# Mutating a nanobody against a Herbaspirillum monooxygenase

The target was an antibiotic biosynthesis monooxygenase from an unclassified Herbaspirillum, or possibly one domain of it: MQKILISYSTRPERADENADLIRDVFDELRKTAPEGLRYMALRAANGQFFHFLQAPEGVEPFAQSEAFASFQWDIRTRLLAPAQRLDVTVVGSYGMTDDDS

The starting binder was a nanobody (VHH): QVQLQESGGGLEQPGGSLRLSCATSGVTFRNGVKGWYRQAPGKQRELVATFLTERRIKYADFVEGRFTISRDNAKNTVYLQMNGLRPEDTAVYYCHAFFFSFRRGEYYNYWGQGTQVTVSS

Co-folded model of the target and the binder:
Amino acid sequence: MQKILISYSTRPERADENADLIRDVFDELRKTAPEGLRYMALRAANGQFFHFLQAPEGVEPFAQSEAFASFQWDIRTRLLAPAQRLDVTVVGSYGMTDDDS
Amino acid sequence: QVQLQESGGGLEQPGGSLRLSCATSGVTFRNGVKGWYRQAPGKQRELVATFLTERRIKYADFVEGRFTISRDNAKNTVYLQMNGLRPEDTAVYYCHAFFFSFRRGEYYNYWGQGTQVTVSS
């Protein structure tokens, strides 16, 4: 399992749009239910976004996702600086909650 | 290997029509944003039309309702129907596909060789 943390800040006027595009990704995922993908996206009050993803090694988990491609296609126009991407290891996890959107 | 091949360009009179086709291979359309760009001599390449999703299509403002993008997923082909052609539409038209590799964390932009559209003045 590959585990990735992505973070970035959007231009303030593009934050709601960014969140809406992310919601479209999750709406699509609920329909397609790709095997092995775990994914949480977070929006901070300061305009930062965080994406934590876990996917099988050697797989393109968004290969069937037009919503993810749409989210990614023009993302650079929404960002203040390039997104940071980190390979991570889970040090601990407990009682994760999911907010409905 | 990803390949995009445009066809359907040519010479037209003002007000005429052309239909461009882009056959794709080596990439699935379901992960990609795909559409059309154009480049006139001495100018930067610019968006014409693209599918973002089944329900989201983006057209450049200069299209003004004259062009329609469509696709046939069974044939892995994207089309641009161009009506009401004007001399300023003269350009090389490129098929474009965008793919984000989550596994590699990389953006890929794929371009065809281009097809010339010339609208006489």

Residues are numbered sequentially along each chain, not by an antibody scheme. All structures and mutational effects here were computed, not measured.

The site centered on a target loop, G58 to S65, and the helical stretch after it. There the target's W73 was surrounded by the binder's V33, T50, L52, K58 and F98. The binder's CDR3 ran along target E60 and set F102 against the loop and nearby strands, while binder R56 and R71 formed salt bridges with target D24 and E66, respectively.

## Trial 1: G105->E

The binder's G105, in CDR3, only grazed target R85. The predicted result of G105->E was an improvement, and it became the running best.

E105 packed against R85, plausibly helped by their opposite charges. Elsewhere, binder F102 reached target I6, while binder Y107 lost its packing on Q72 and I75.

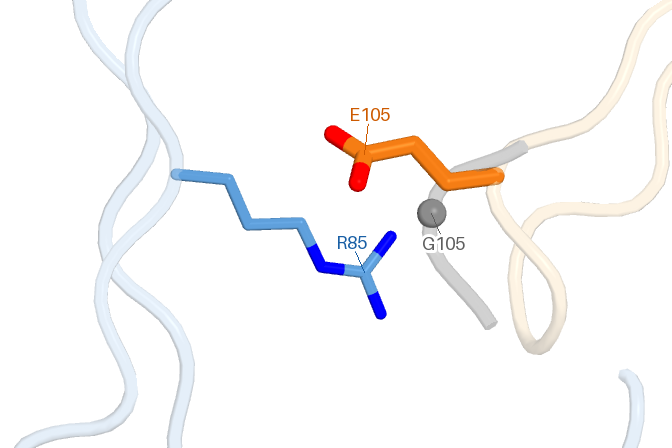
G105->E beside target R85, with the old side chain gray, the new one orange and target residues blue. Dashes in these pictures mark polar contacts in a single prediction; the text goes by what most predictions agree on, which may be fewer bonds.

## Trial 2: F100->Y + Y107->E

In CDR3, binder F100 lay against target F68 and Q72, while Y107 hydrogen-bonded to Q72 and rested on R76. With F100->Y + Y107->E, the modelled complex seemed far more tightly bound, and both mutations were carried forward.

Y100 kept the same partners, and E107 formed a salt bridge with R76. That charge pair is the more obvious explanation, but neither mutation was tested alone.

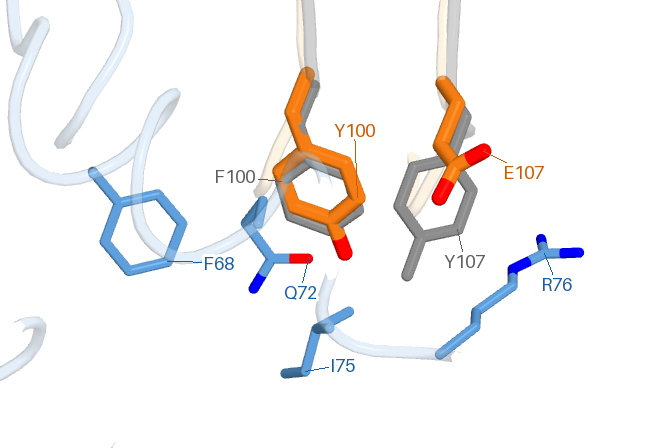
F100->Y + Y107->E with target F68, Q72, I75 and R76.

## Trial 3: Y100->R

Here the binder's Y100, stacked against target F68 and Q72, became arginine. In silico, Y100->R lowered affinity for the target, so the tyrosine stayed.

R100 hydrogen-bonded to Q72 but left F68, and binder R56 lost its salt bridge to D24. A flexible, charged side chain was probably a poor substitute for a ring beside F68.

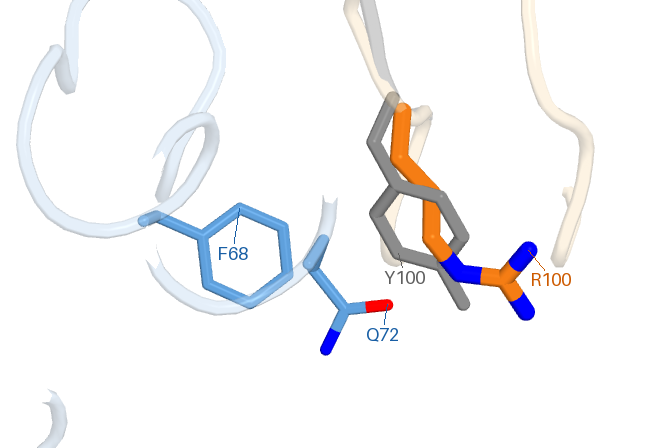
Y100->R with target F68 and Q72.

## Trial 4: T28->P + N31->G

In the binder's CDR1, T28 brushed target Q64, while N31 hydrogen-bonded to the Q64 backbone and packed along Q64 to E66. T28->P + N31->G was expected to improve binding, and the pair joined the running best.

P28 had no stable partner, but G31 made a main-chain hydrogen bond with target A63. Binder L52 also regained a backbone bond to S70 that had disappeared in trial 2. Glycine may have let the backbones approach while proline stiffened the loop, though their contributions cannot be separated.

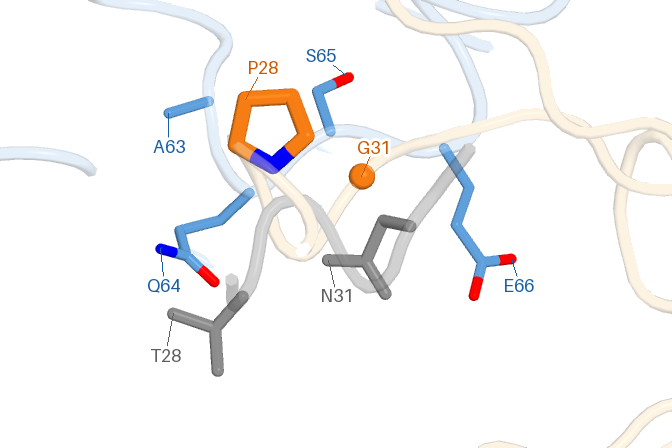
T28->P + N31->G with target A63, Q64, S65 and E66.

## Trial 5: S101->R + F102->W

Binder S101 hydrogen-bonded to target E60. Next to it, F102 sat among target I4, I6, L53, P61, F62, F68 and R85, its backbone bonded to E60 and R85. Bearing S101->R + F102->W, the binder was predicted to bind less strongly, and the pair was dropped.

R101 lay against E60 with neither a hydrogen bond nor a salt bridge, and W102 exchanged I6 for A55. CDR1 also loosened: F29 left target E60 and A63, and R30 lost its main-chain bond to A63. Either larger side chain could have disturbed the fit.

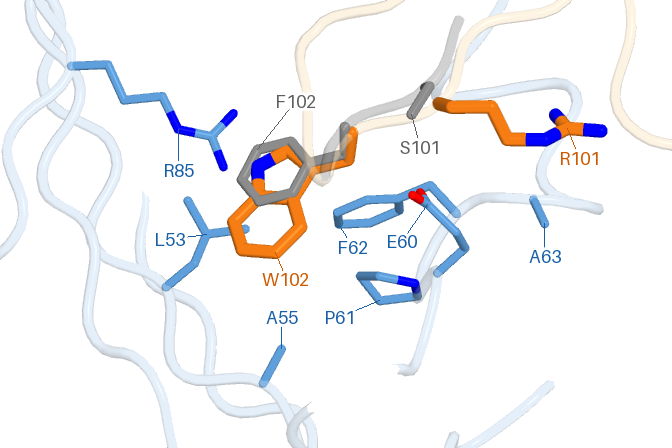
S101->R + F102->W with target L53, A55, E60, P61, F62, A63 and R85.

## Trial 6: Y100->L + R103->N

The binder's Y100 touched target F68 and Q72, and its R103 lay along G58 and E60, with a backbone bond to E60. Overall, Y100->L + R103->N was a predicted setback and was not kept.

L100 retained both partners. N103 left G58 but kept the E60 bond and added hydrogen bonds to target Q2 and the V59 backbone. Losing the ring or the positive charge near E60 may have mattered, but the contacts did not settle it.

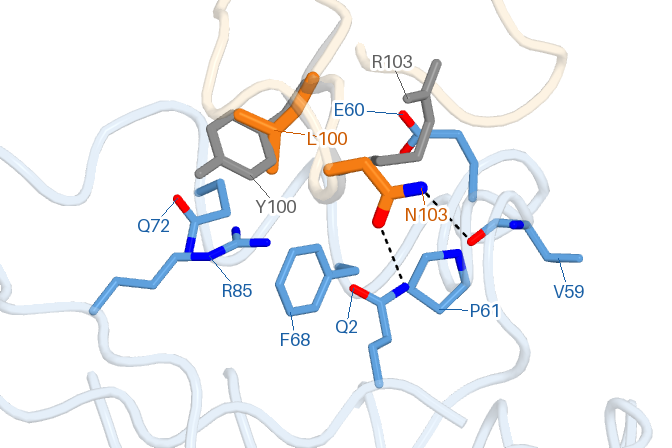
Y100->L + R103->N with target Q2, V59, E60, P61, F68, Q72 and R85.

## Trial 7: T53->N

Binder T53, in CDR2, packed against target E66. With T53->N, the predicted complex seemed more loosely bound, so threonine remained.

N53 left E66 and only skimmed D24 and S70. Binder K58 gained a salt bridge to target E17 but also approached the like-charged R14. Threonine's compact, branched shape probably seated this part of CDR2 better.

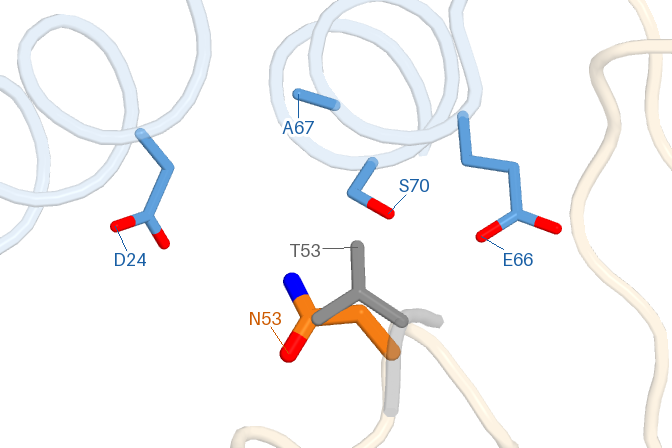
T53->N with target D24, E66, A67 and S70.

## Trial 8: Y100->Q

Glutamine replaced the binder's Y100 against target F68 and Q72. Y100->Q reduced the computed affinity and was set aside.

Q100 touched the same residues, so the contacts alone did not explain the loss. Taken with the arginine and leucine variants, it suggested that this surface preferred a broad aromatic face.

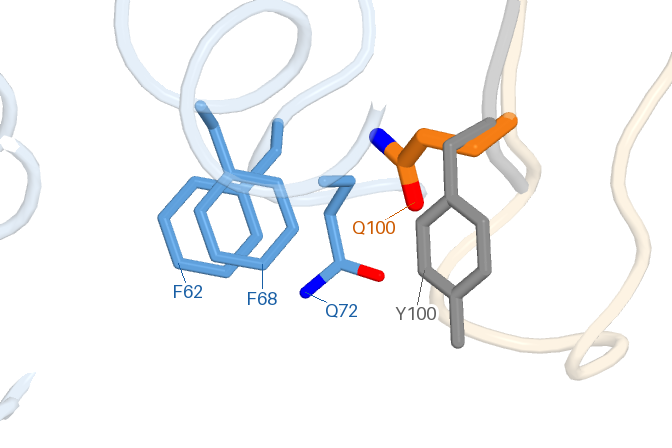
Y100->Q with target F62, F68 and Q72.

## Trial 9: G31->S + G32->W

The binder's G31 was bonded through its main chain to target A63, and G32 made glancing contact with E66 and A69. G31->S + G32->W was expected to weaken binding, and both glycines stayed.

S31 rested on Q64 without the A63 bond, and W32 found no lasting partner. Binder F29 and R30 also lost their hold on A63. The added side chains likely hindered the close approach of CDR1.

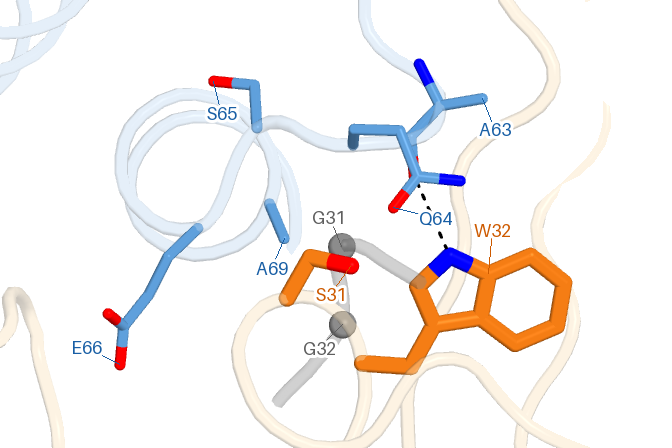
G31->S + G32->W with target A63, Q64, S65, E66 and A69.

## Trial 10: F102->L

Binder F102 occupied the largely hydrophobic pocket between the target's strands and its P61, F62 and F68. Carrying F102->L, the binder held the target less strongly in the prediction, so phenylalanine was retained.

L102 preserved the backbone bonds to E60 and R85 but packed only on P61 and F62, and binder F29 and R30 again slipped off A63. Leucine was apparently too small to reach I4, I6 and L53.

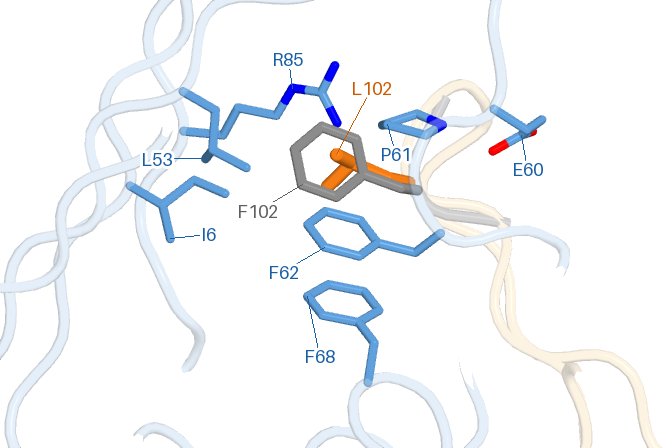
F102->L with target I6, L53, E60, P61, F62, F68 and R85.

## Trial 11: G31->A + S101->A

Both binder residues made hydrogen bonds to the target loop, G31 with A63 and S101 with E60. G31->A + S101->A amounted to a computed setback, leaving the running best unchanged.

A31 lay on Q64, A101 scarcely reached E60, and both bonds were gone, as were the A63 contacts of binder F29 and R30. Either the added methyl group or the missing hydroxyl could have been responsible.

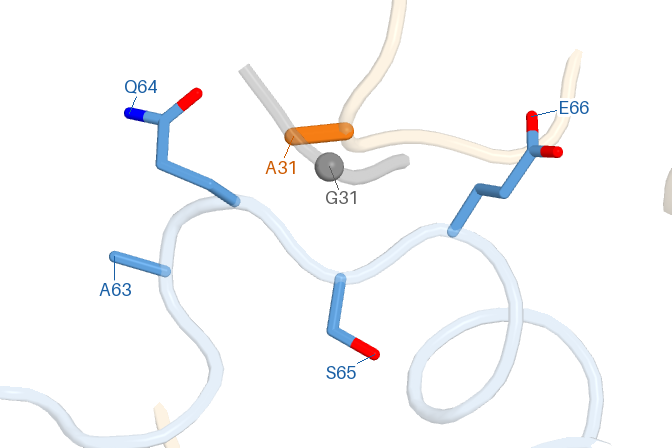
G31->A with target A63, Q64, S65 and E66.

## Trial 12: V33->A + S101->K

The binder's V33, in CDR1, packed on target A69 and W73, while S101 bonded to E60. With V33->A + S101->K, the model suggested a looser complex, and neither was adopted.

A33 nearly lost contact with both partners. K101, like R101 earlier, lay against E60 without forming a salt bridge, and binder F29 and R30 let go of A63. Thinner packing at W73 and loss of the serine bond were both plausible costs.

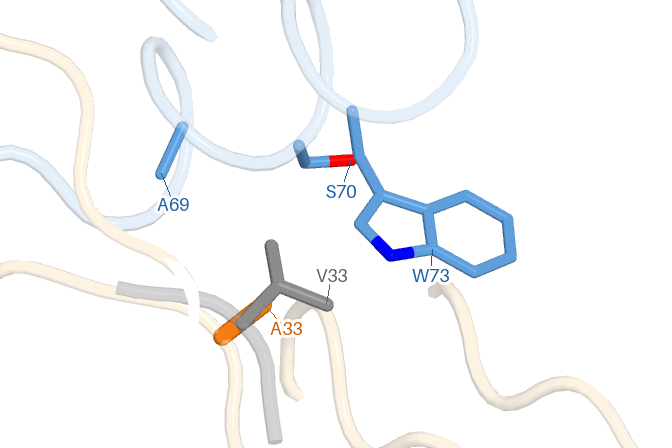
V33->A with target A69, S70 and W73.

## Trial 13: F98->M

Binder F98, in CDR3, spanned target Q72 and W73. In silico, F98->M lowered affinity and was discarded.

M98 kept only W73. CDR2 also rearranged, with L52 losing its backbone bond to target S70 and R56 moving from D20 and D24 to E17 and S70. The rigid ring probably covered this helix face better than a flexible thioether.

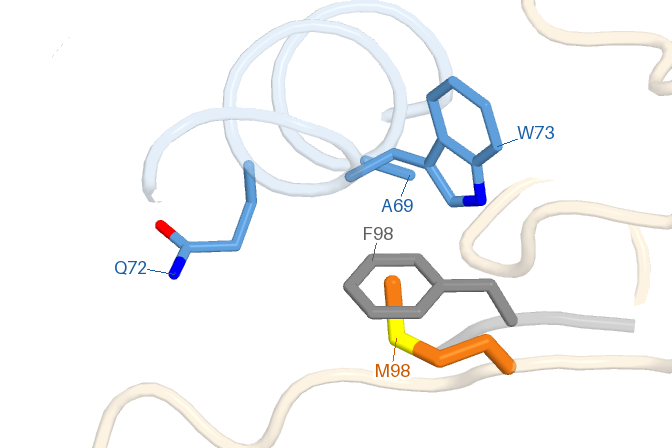
F98->M with target A69, Q72 and W73.

## Trial 14: R56->N + R103->S

The binder's R56, in CDR2, paired with target D24, bonded to the D20 backbone and packed on L21. Its R103 lay along G58 and E60. R56->N + R103->S was predicted to weaken binding, so both arginines stayed.

N56 retained only a faint touch on L21. S103 kept the backbone bond to E60 and added one to V59, but lost the packing. Short, neutral side chains seemed less suited to these acidic patches, though the loss could not be assigned to one position.

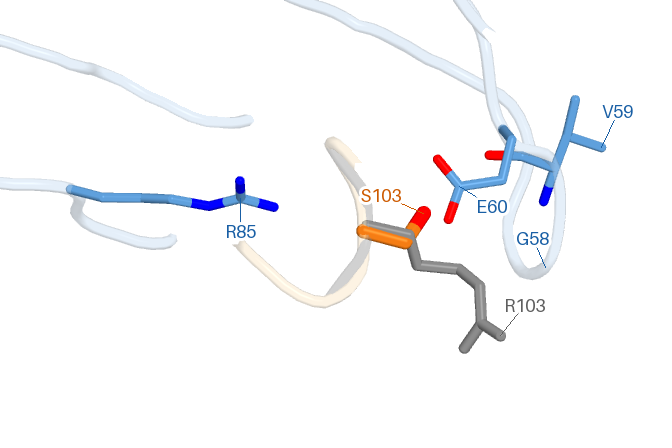
R103->S with target G58, V59, E60 and R85.

## Trial 15: G31->F + L52->I

Binder G31 held target A63 through its main chain. In CDR2, L52 packed on S70 and W73, with a backbone bond to S70. Bearing G31->F + L52->I, the binder was predicted to bind far less strongly, and the pair was rejected.

F31 lay on Q64 without the A63 bond, and I52 kept its packing but lost the S70 bond. Binder R56 swung from D20 and D24 toward E17, D74 and the like-charged R78. Bulk in CDR1 and β-branching in CDR2 may have unseated both loops.

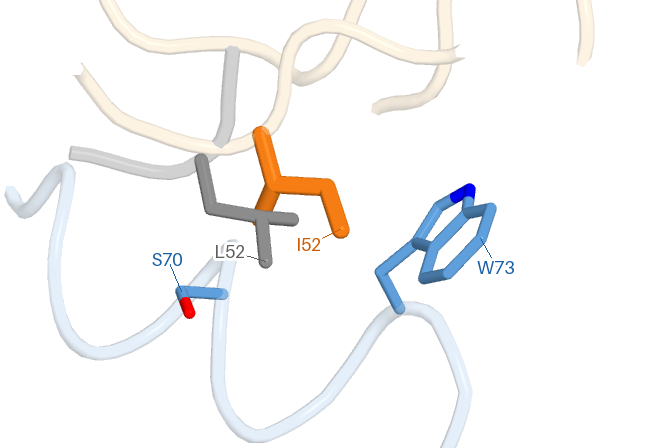
L52->I with target S70 and W73.

## Trial 16: R30->Q + F102->L

The binder's R30 packed on target Q64 and made a main-chain bond to A63, while F102 filled the hydrophobic pocket. R30->Q + F102->L came out as a predicted setback and was not carried forward.

L102 again packed only on P61 and F62. The Q30 backbone bonded to E66 instead, and binder F29 and G31 lost A63. Since F102->L alone had caused a similar shift, this said little about glutamine.

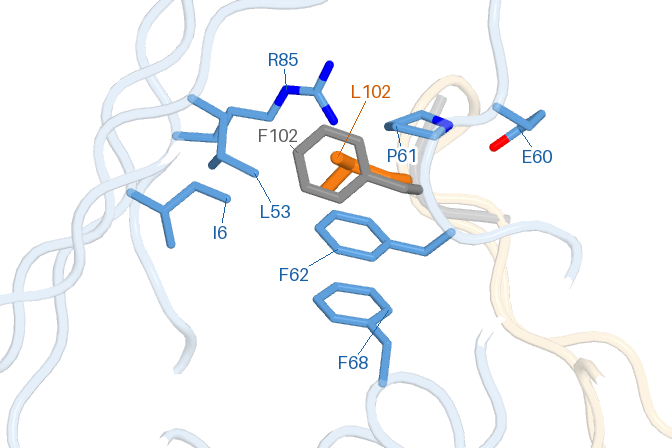
F102->L with target I6, L53, E60, P61, F62, F68 and R85.

## The best design

The best design came from trial 4 and carried T28->P + N31->G + F100->Y + G105->E + Y107->E: QVQLQESGGGLEQPGGSLRLSCATSGVPFRGGVKGWYRQAPGKQRELVATFLTERRIKYADFVEGRFTISRDNAKNTVYLQMNGLRPEDTAVYYCHAFFYSFRREEEYNYWGQGTQVTVSS

It was predicted to bind far better than the start, with a confidently modelled interface in which E105 also formed a salt bridge with target R85.

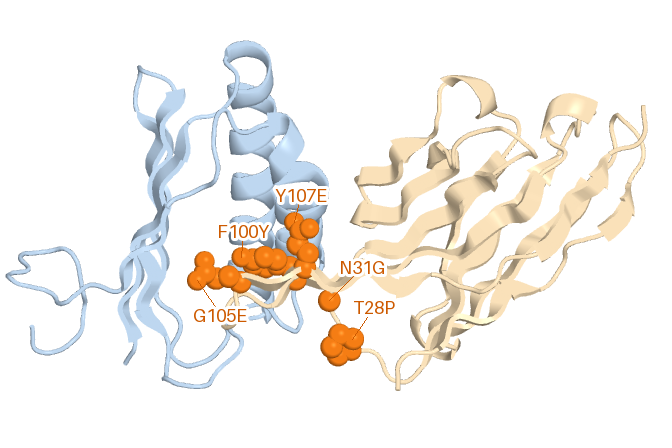
The final complex, with the target pale blue, the binder pale orange and side chains that differ from the start as orange spheres.

## What this target wants from a binder

The predictions favored aromatic rings at three CDR3 positions: F102 in the pocket lined by target I4, I6, L53 and F62, Y100 against F68 and Q72, and F98 across Q72 and W73. Non-aromatic replacements were disfavored at each, as was a variant carrying tryptophan at 102. Binder V33 and L52 added hydrophobic packing around W73, and T53 was preferred to asparagine against E66.

Around this core, the favored designs matched charges, with binder E105 and E107 facing target R85 and R76, and binder R56 and R71 facing D24 and E66.

Along the target loop, the predictions favored short-range hydrogen bonds, from the G31 backbone to A63 and from S101 to E60. They argued against side chains at binder position 31, long basic residues at 101 and shortening R56 or R103, although all of that evidence came from paired mutations.